# Designing a minibinder against a Xanthomonadaceae cytochrome c domain protein

This site poses a mixed chemical problem: a binder has to satisfy the backbone hydrogen bonds of an exposed strand, cover the nonpolar side chains around it, and accommodate acidic residues nearby. The target was a cytochrome c domain-containing protein from Xanthomonadaceae, and the binder had 88 residues. All structures and binding outcomes here were computed, not measured.

Target sequence: MSRPIRTLNYSIFLLALLALAGCQSESGKPAAAVAAAAVATSHSDLLARGEYLIRTTGCNDCHTVGYAESQGTLPKDQWLKGSPLGYNGPWGTTYAPNLRLRLHEMTEVQWLEFSANLRTRPIMPDFAVRAMTEEDRRAIFRFVQSLGPAGEQAPAYLPPGQTPPAPYFGLILPPPPTEASPPEKAVASAPGP

Starting binder: GRYRIRVDLDRDGRRSRFDFFKDDNRVGADDDYRVVYERDRGFHRIRRYNSRDDRLIFARSFSDFLFSFRRFTLIISDDGSVRVEVRR

This is the structural model for those sequences.
């Protein structure tokens, strides 16, 4: 009984506001609210936003050991400490850095400039970080700072031609198109699905 | 031993062919362990299970950014390394 009454009150209020067309011409109200939000986001709102961004943009997948394997259930004290899993390919071998140590060594102003111009080797999608708004990059910084420093530095980059320590992920590309590859030998077909 | 999964995805990824090899021999479903490969929500996911008790031995996840090819071989080593050999 109480739920239908509350639902009807909500709907009636929305219709009543639409019927007052003269008051709906407050053209500055939505724009002013957006501008105010852009200027005055609170520290607690930034922490919540930063956690959301870390959970949803894949930072933990590479920067937190075991995160993807646990299906995202690791506690926050384990987050973003970097990984010893090498990503090997034509670029050499890259490692996801310990963000809790790296961001701890920066001011927020330094992070905002650094992240706006981020250029890395594969596999880090630096273009995705550059596409974030300044407020989202600030939110990430505030959240990671709130976790505090932990763990050790990830291994250093290895140039092409060096075999990384196991375990590692490797990407092997076919030869350039200018050289013909031998035809792949026939393989027995698996039974269909 | 070395485990290989030859993957051929169809154009939309719904009809895929998988050929399983251990030490270059084609293998069936009665291996000492079970390897599952799936492509889900922009990720390649590999899980290895013990065949007797279905305990998860390890899992690896990689984004489509790292590779989105339709023809490749996953090479899974005993040391937990995963190599992706792209085929044309």
């Amino acid at each position: 009984m109480s739920r239908p009454i509350r639902t009807l009150n909500y709907s009636i209020f929305l219709l009543a506001l639409l019927a007052l067309a003269g008051c709906q011409s407050e053209s500055g109200k939505p724009a002013a609210a957006v501008a105010a939000a852009a200027v005055a986001t609170s520290h607690s709102d930034l922490l919540a936003r930063g956690e959301y961004l870390i959970r949803t943009t894949g930072c933990n997948d590479c920067h937190t050991v075991g995160y993807a394997e646990s299906q995202g259930t690791l506690p926050k004290d384990q987050w973003l400490k970097g990984s010893p899993l090498g990503y090997n390919g034509p670029w050499g071998t890259t490692y996801a850095p310990n963000l809790r140590l790296r961001l701890h060594e920066m001011t927020e102003v330094q992070w905002l400039e650094f992240s706006a111009n981020l250029r890395t080797r594969p596999i880090m999608p630096d273009f995705a970080v550059r596409a974030m708004t300044e407020e989202d990059r600030r939110a990430i910084f505030r959240f990671v700072q709130s976790l505090g420093p932990a763990g050790e530095q990830a291994p250093a980059y290895l140039p092409p031609g060096q075999t990384p320590p196991a375990p590692y992920f490797g990407l092997i590309l076919p030869p350039p198109p200018t050289e013909a590859s031998p035809p792949e030998k026939a393989v027995a077909s698996a039974p269909g699905p | 031993g070395r485990y290989r999964i030859r993957v051929d995805l169809d154009r939309d990824g719904r009809r895929s062919r998988f050929d399983f090899f251990k030490d270059d021999n084609r293998v069936g479903a009665d291996d000492d362990y079970r390897v599952v490969y799936e492509r889900d929500r922009g990720f390649h996911r590999i899980r290895r299970y013990n065949s007797r008790d279905d305990r998860l031995i390890f899992a690896r996840s990689f984004s489509d950014f790292l590779f989105s090819f339709r023809r490749f071989t996953l090479i899974i080593s005993d040391d937990g390394s995963v190599r992706v050999e792209v085929r044309r």

In the starting model, binder strand 7 paired with the target strand running from Tyr168 to Ile172. Each variant was made from the running best and compared with it, and mutations were discarded unless noted.

## 1. V82F

For V82F, the model expected binding to fall. Val82, on binder strand 7, had made backbone hydrogen bonds with the target's Tyr168 and Gly170 and rested against its Phe169. The variant could not be placed with confidence, perhaps because a ring crowded the paired strands.

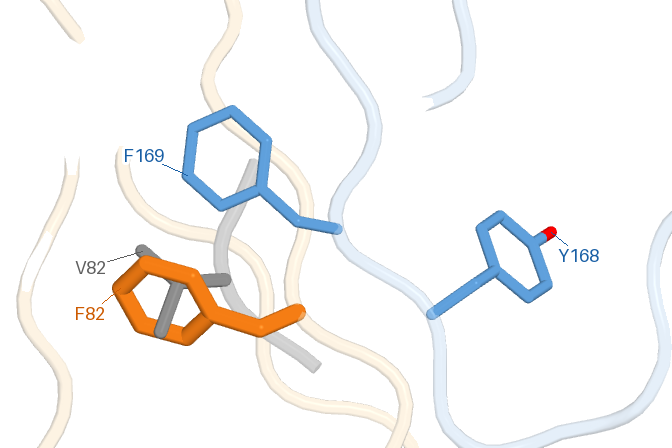
V82F near the target's Tyr168 and Phe169, with the old side chain gray, the new one orange and target residues blue. These views use one predicted model apiece and draw its polar contacts as dashes; the text counts only contacts that most of the models share.

## 2. R60F

Adding R60F to the binder was predicted to make binding weaker. Arg60, on binder strand 5, had formed a salt bridge with the target's Glu69 and touched its Leu85. Phenylalanine cannot pair with a carboxylate, which may explain why no reliable pose emerged.

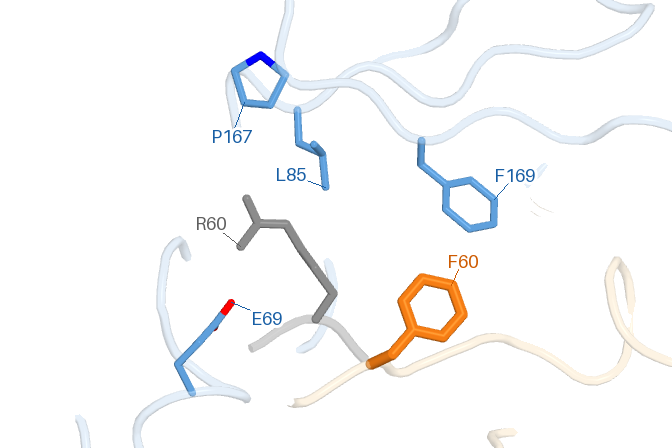
R60F with the target's Glu69, Leu85, Pro167 and Phe169.

## 3. R87K

The R87K variant's modelled grip on the target was looser than before. Neither side chain held a steady contact from this binder loop position. The pose shifted and binder Ala59 left the target's Glu69, but the contacts did not explain why.

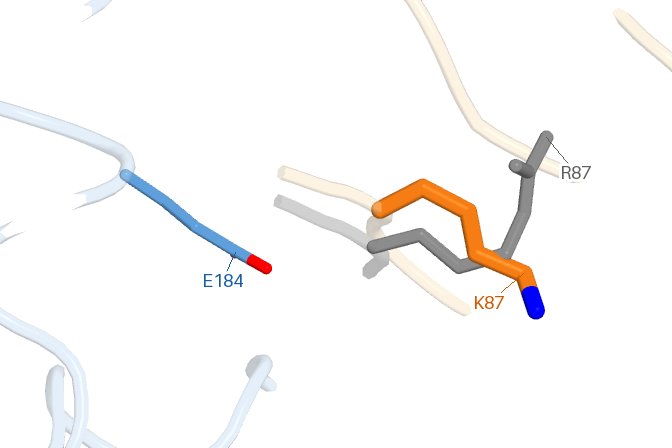
R87K near the target's Glu184.

## 4. S81Y

Here S81Y sharply lowered predicted binding. Ser81, on binder strand 7, had lain against the target's Tyr168 and hydrogen-bonded to its backbone. The variant had no dependable pose. Tyrosine's hydroxyl sits much farther out, so it probably could not replace that short-range bond.

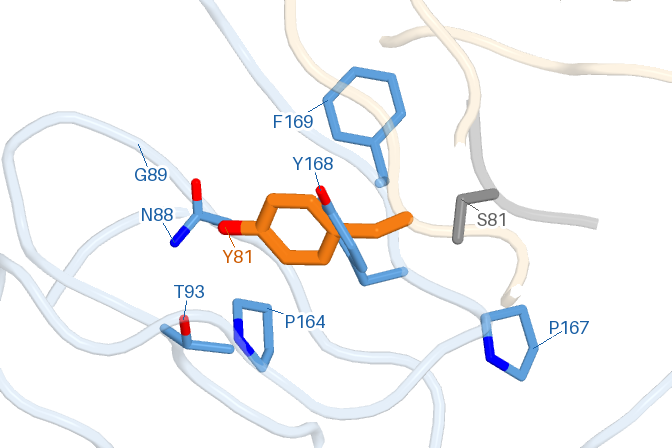
S81Y laid onto the earlier pose, near the target's Pro167, Tyr168 and Phe169.

## 5. V82T

The computed verdict on V82T was reduced binding. Binder Thr82 kept valine's backbone bonds to the target's Tyr168 and Gly170 and its contact with Phe169. Threonine swaps a methyl for a hydroxyl, so together with V82F this suggested a position that prefers a side chain both compact and nonpolar.

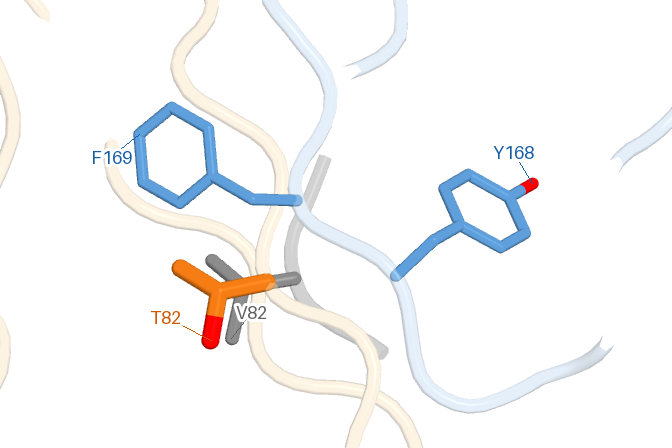
V82T beside the target's Tyr168 and Phe169.

## 6. L66K

With L66K, predicted binding was greatly diminished. Leu66, in a binder loop, had nestled against the target's Ile123, whereas the lysine variant found no convincing placement. Burying a charge against this nonpolar surface was probably costly.

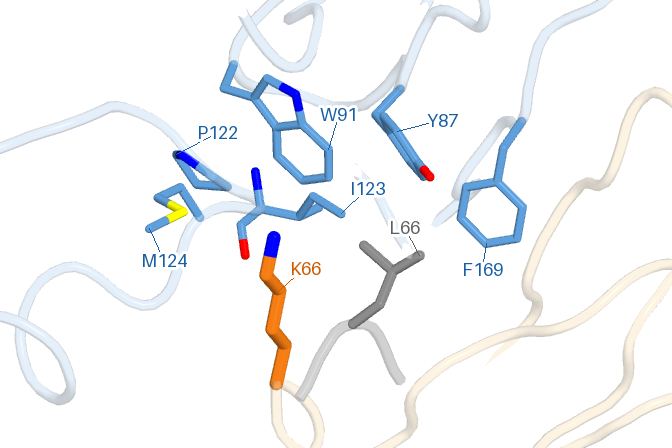
L66K laid onto the earlier pose, among target residues including Trp91, Ile123 and Phe169.

## 7. F62E

For F62E, the model expected binding to fall steeply. Phe62, on binder strand 5, had leaned on the target's Phe169. With glutamate the pose became uncertain, plausibly because a carboxylate needs water and is a poor substitute for an aromatic partner.

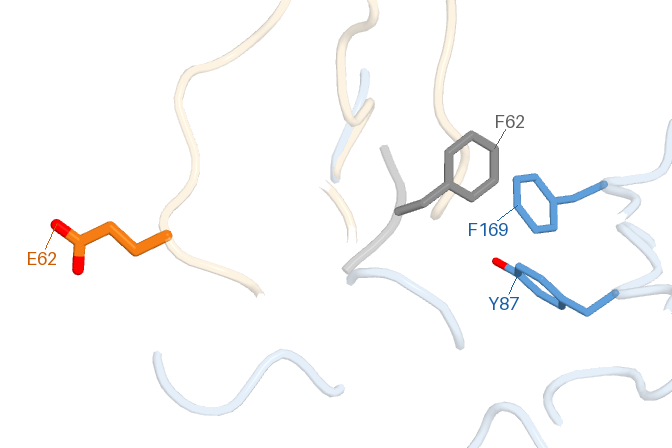
F62E laid onto the earlier pose, beside the target's Tyr87 and Phe169.

## 8. F65S

Adding F65S was predicted to make binding tighter. Phe65, in a binder loop, had touched the target's Phe127, while serine made no lasting contact.

The binder shifted: its Phe43 and Ser61 reached the target's Ala68, and Ser61 gained a backbone hydrogen bond to the target's Glu69. Binder Ala59 and Val82 lost side-on contact with the target's Glu69 and Phe169, respectively. Removing the ring may have let the binder settle better overall. F65S was carried forward as the running best.

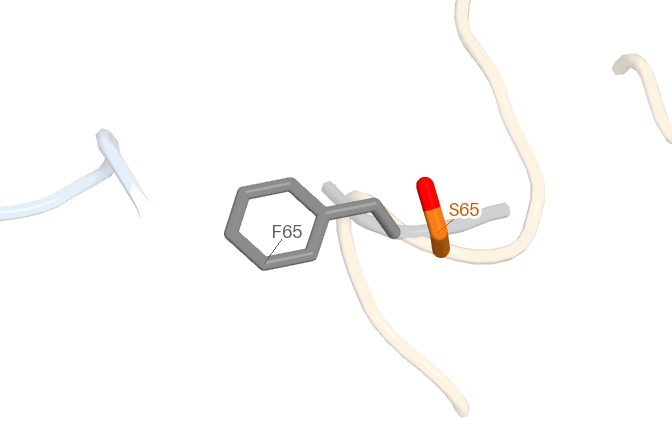
F65S with the old binder laid onto the new pose, and no target residue close enough to draw.

## 9. L66M

The L66M variant's predicted grip was looser than that of the running best. Binder Leu66 had by now been touching the target's Ile123 and Phe169, but methionine reached only Pro122. The pose moved, trading binder Phe43's contacts for others, including a salt bridge from binder Arg45 to the target's Asp61. Since lysine had also fared worse, leucine's branched shape probably mattered along with its nonpolar character.

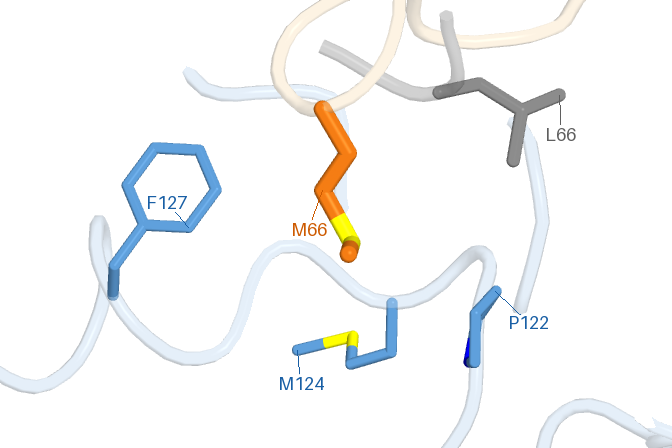
L66M with the old binder laid onto the new pose, near the target's Pro122, Met124 and Phe127.

## 10. R83G

Here R83G lowered computed binding by a wide margin. Arg83, on binder strand 7, had stretched across the target's Tyr168, Gly170 and Ile172. Glycine only grazed Gly170, and the binder shifted much as with L66M. Lost surface coverage and a more flexible strand could both have contributed.

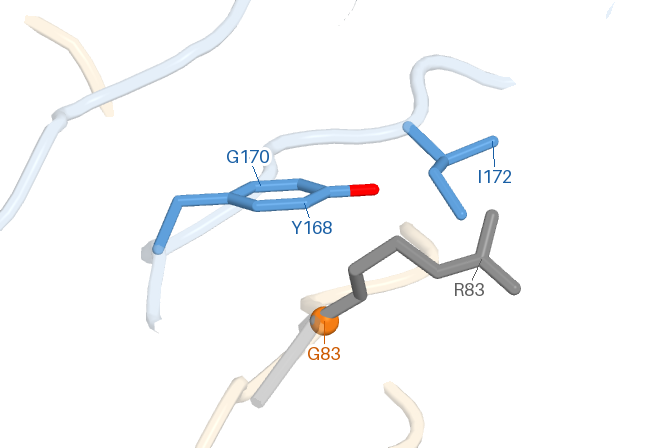
R83G opposite the target's Tyr168, Gly170 and Ile172.

## 11. R60K

The model's verdict on R60K was much reduced binding. In the running best, binder Arg60 only brushed the target's Glu69, Leu85 and Pro167, and lysine held none of them. The pose changed, costing binder Ser61 its backbone bond and Leu66 its contact with the target's Phe169. Charge alone seemed insufficient, though such light contacts hardly explained so large a drop.

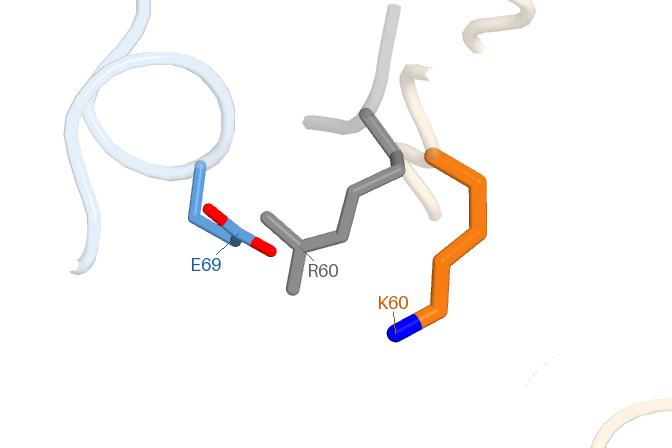
R60K with the old binder laid onto the new pose, beside the target's Glu69.

## 12. R41M

With R41M, modelled binding was diminished. Arg41, in a binder loop, had hydrogen-bonded to the target's Gln71, while methionine found no stable partner. Its side chain cannot donate a hydrogen bond, which was the likely cost.

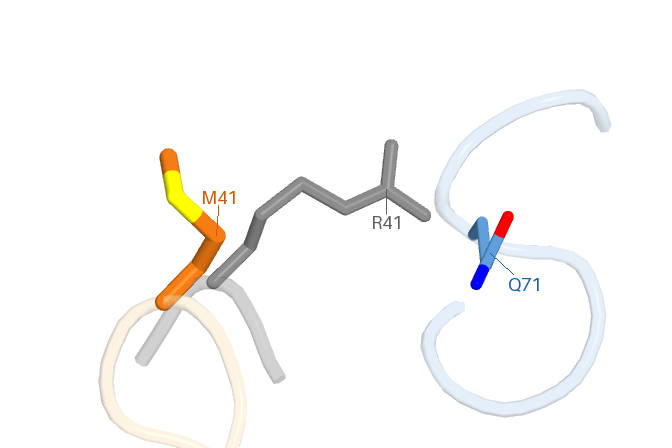
R41M near the target's Gln71.

## 13. R83M

For R83M, the model expected binding to fall. Binder Met83 still covered the target's Tyr168, Gly170 and Ile172, yet the pose shifted as it had with glycine. The smaller penalty suggested that a long side chain supplied part of arginine's value, with its charged tip perhaps supplying the rest.

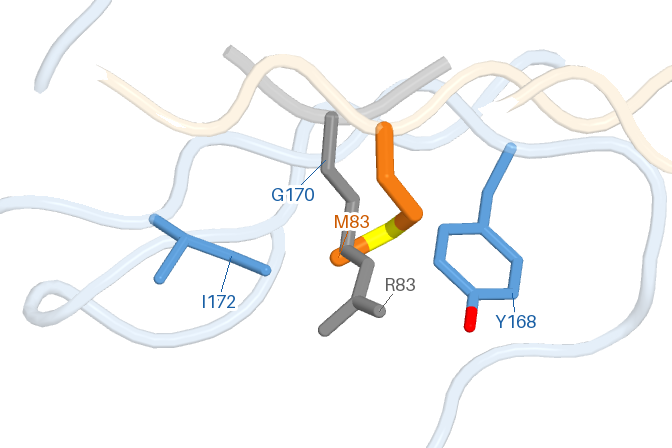
R83M opposite the target's Tyr168, Gly170 and Ile172.

## 14. R88I

Adding R88I was predicted to make binding far weaker. The binder's terminal Arg88 had lain along the target's Pro174 and Pro177 and hydrogen-bonded to the backbone of Pro175. Isoleucine retained only Pro174, and binder Ser61 lost its hold on the target's Glu69. This proline-rich stretch offers backbone carbonyls, which probably suited a long hydrogen-bond donor.

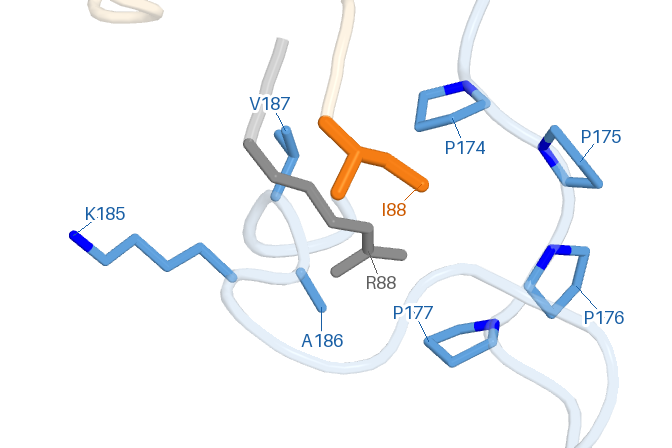
R88I near target residues including Pro174, Pro175, Pro176 and Pro177.

## 15. R45Q

The R45Q variant's computed grip was far looser than before. Arg45, on binder strand 4, had rested on the target's Gln71, and the glutamine variant could not be positioned reliably. Arginine had reached the target's Asp61 in several other variants, so losing length and charge near this acidic region may have mattered.

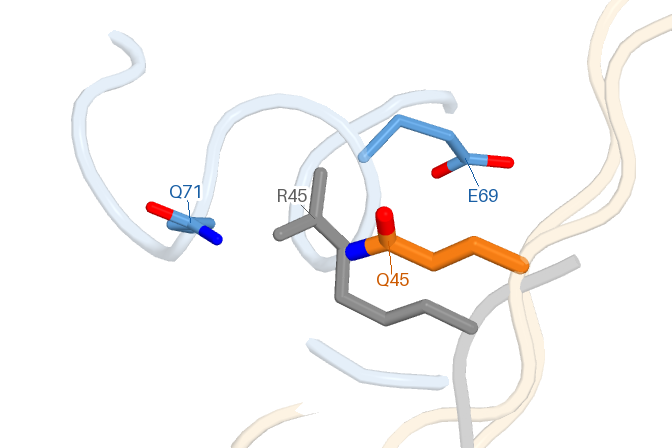
R45Q near the target's Glu69 and Gln71.

## 16. F62W

Here F62W strongly lowered predicted binding. Binder Trp62 still met the target's Phe169, but the pose moved: binder Leu66 lost that same residue, and Ser61 lost its backbone bond to the target's Glu69. The larger ring may have displaced its neighbours. Taken with F62E, this pointed to a need for both the right size and the right chemistry.

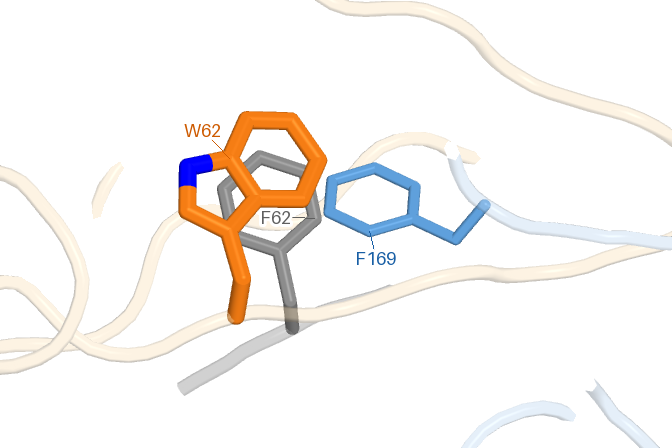
F62W against the target's Phe169.

## 17. S63P

The computed verdict on S63P was improved binding. Ser63, on binder strand 5, had only skimmed the target's Asp61, whereas proline sat against its Ile123. Proline's nonpolar ring plausibly suited that surface and may have stiffened the binder's backbone.

In the shifted pose, binder Arg45 formed a salt bridge with the target's Asp61, and binder Leu56 and Ala59 engaged its Glu69, the latter through a backbone hydrogen bond. Binder Phe43 and Ser61 lost contacts. Similar shifts had accompanied weaker variants, so the salt bridge alone was unlikely to explain the gain. S63P was kept.

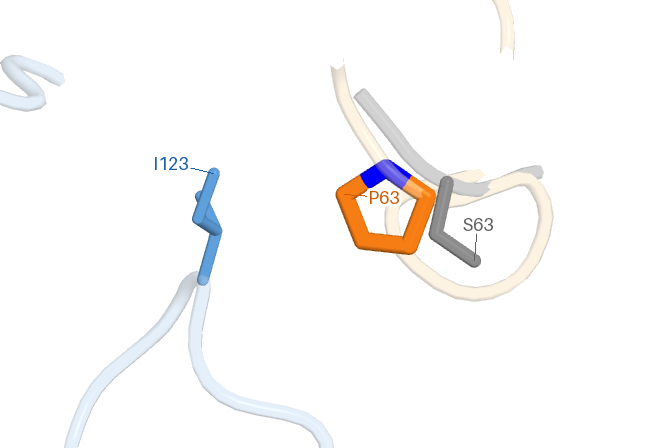
S63P with the old binder laid onto the new pose, beside the target's Ile123.

## What the predictions favor

The best design was F65S+S63P, with a confidently modelled interface and predicted binding far better than at the start.

Final binder: GRYRIRVDLDRDGRRSRFDFFKDDNRVGADDDYRVVYERDRGFHRIRRYNSRDDRLIFARSFPDSLFSFRRFTLIISDDGSVRVEVRR

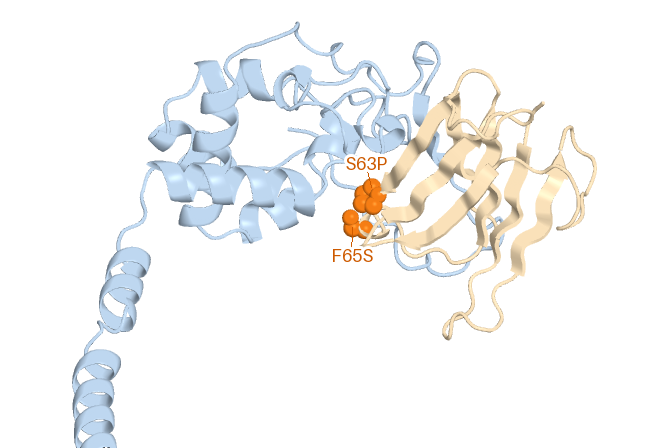
The final complex, with the target pale blue, the binder pale orange and the side chains that differ from the start as orange spheres.

The predictions favored a binder strand paired with the target's Tyr168, Gly170 and Ile172 through the backbones of binder Val82, Val84 and Val86. Along that strand, they preferred a small hydrogen-bonding serine at 81, compact nonpolar valine at 82 and long arginine at 83.

The target's nonpolar patch of Trp91, Ile123, Phe169 and Leu171 was best served by closely fitted side chains: binder Phe62, Pro63 and Leu66, with Phe67 alongside. At binder position 65, serine was preferred to phenylalanine, and it touched the target's Phe127 in the final model.

At the polar edge, the models favored binder Arg45 and Arg60, which ended in salt bridges with the target's Asp61 and Glu69. Arginine was also preferred at binder positions 41, 87 and 88, although none made a steady contact in the final pose.

The changes to avoid, by these predictions, were charges in the nonpolar patch, larger rings at binder positions 62, 81 and 82, and the replacement of these arginines, even by lysine where that was tried.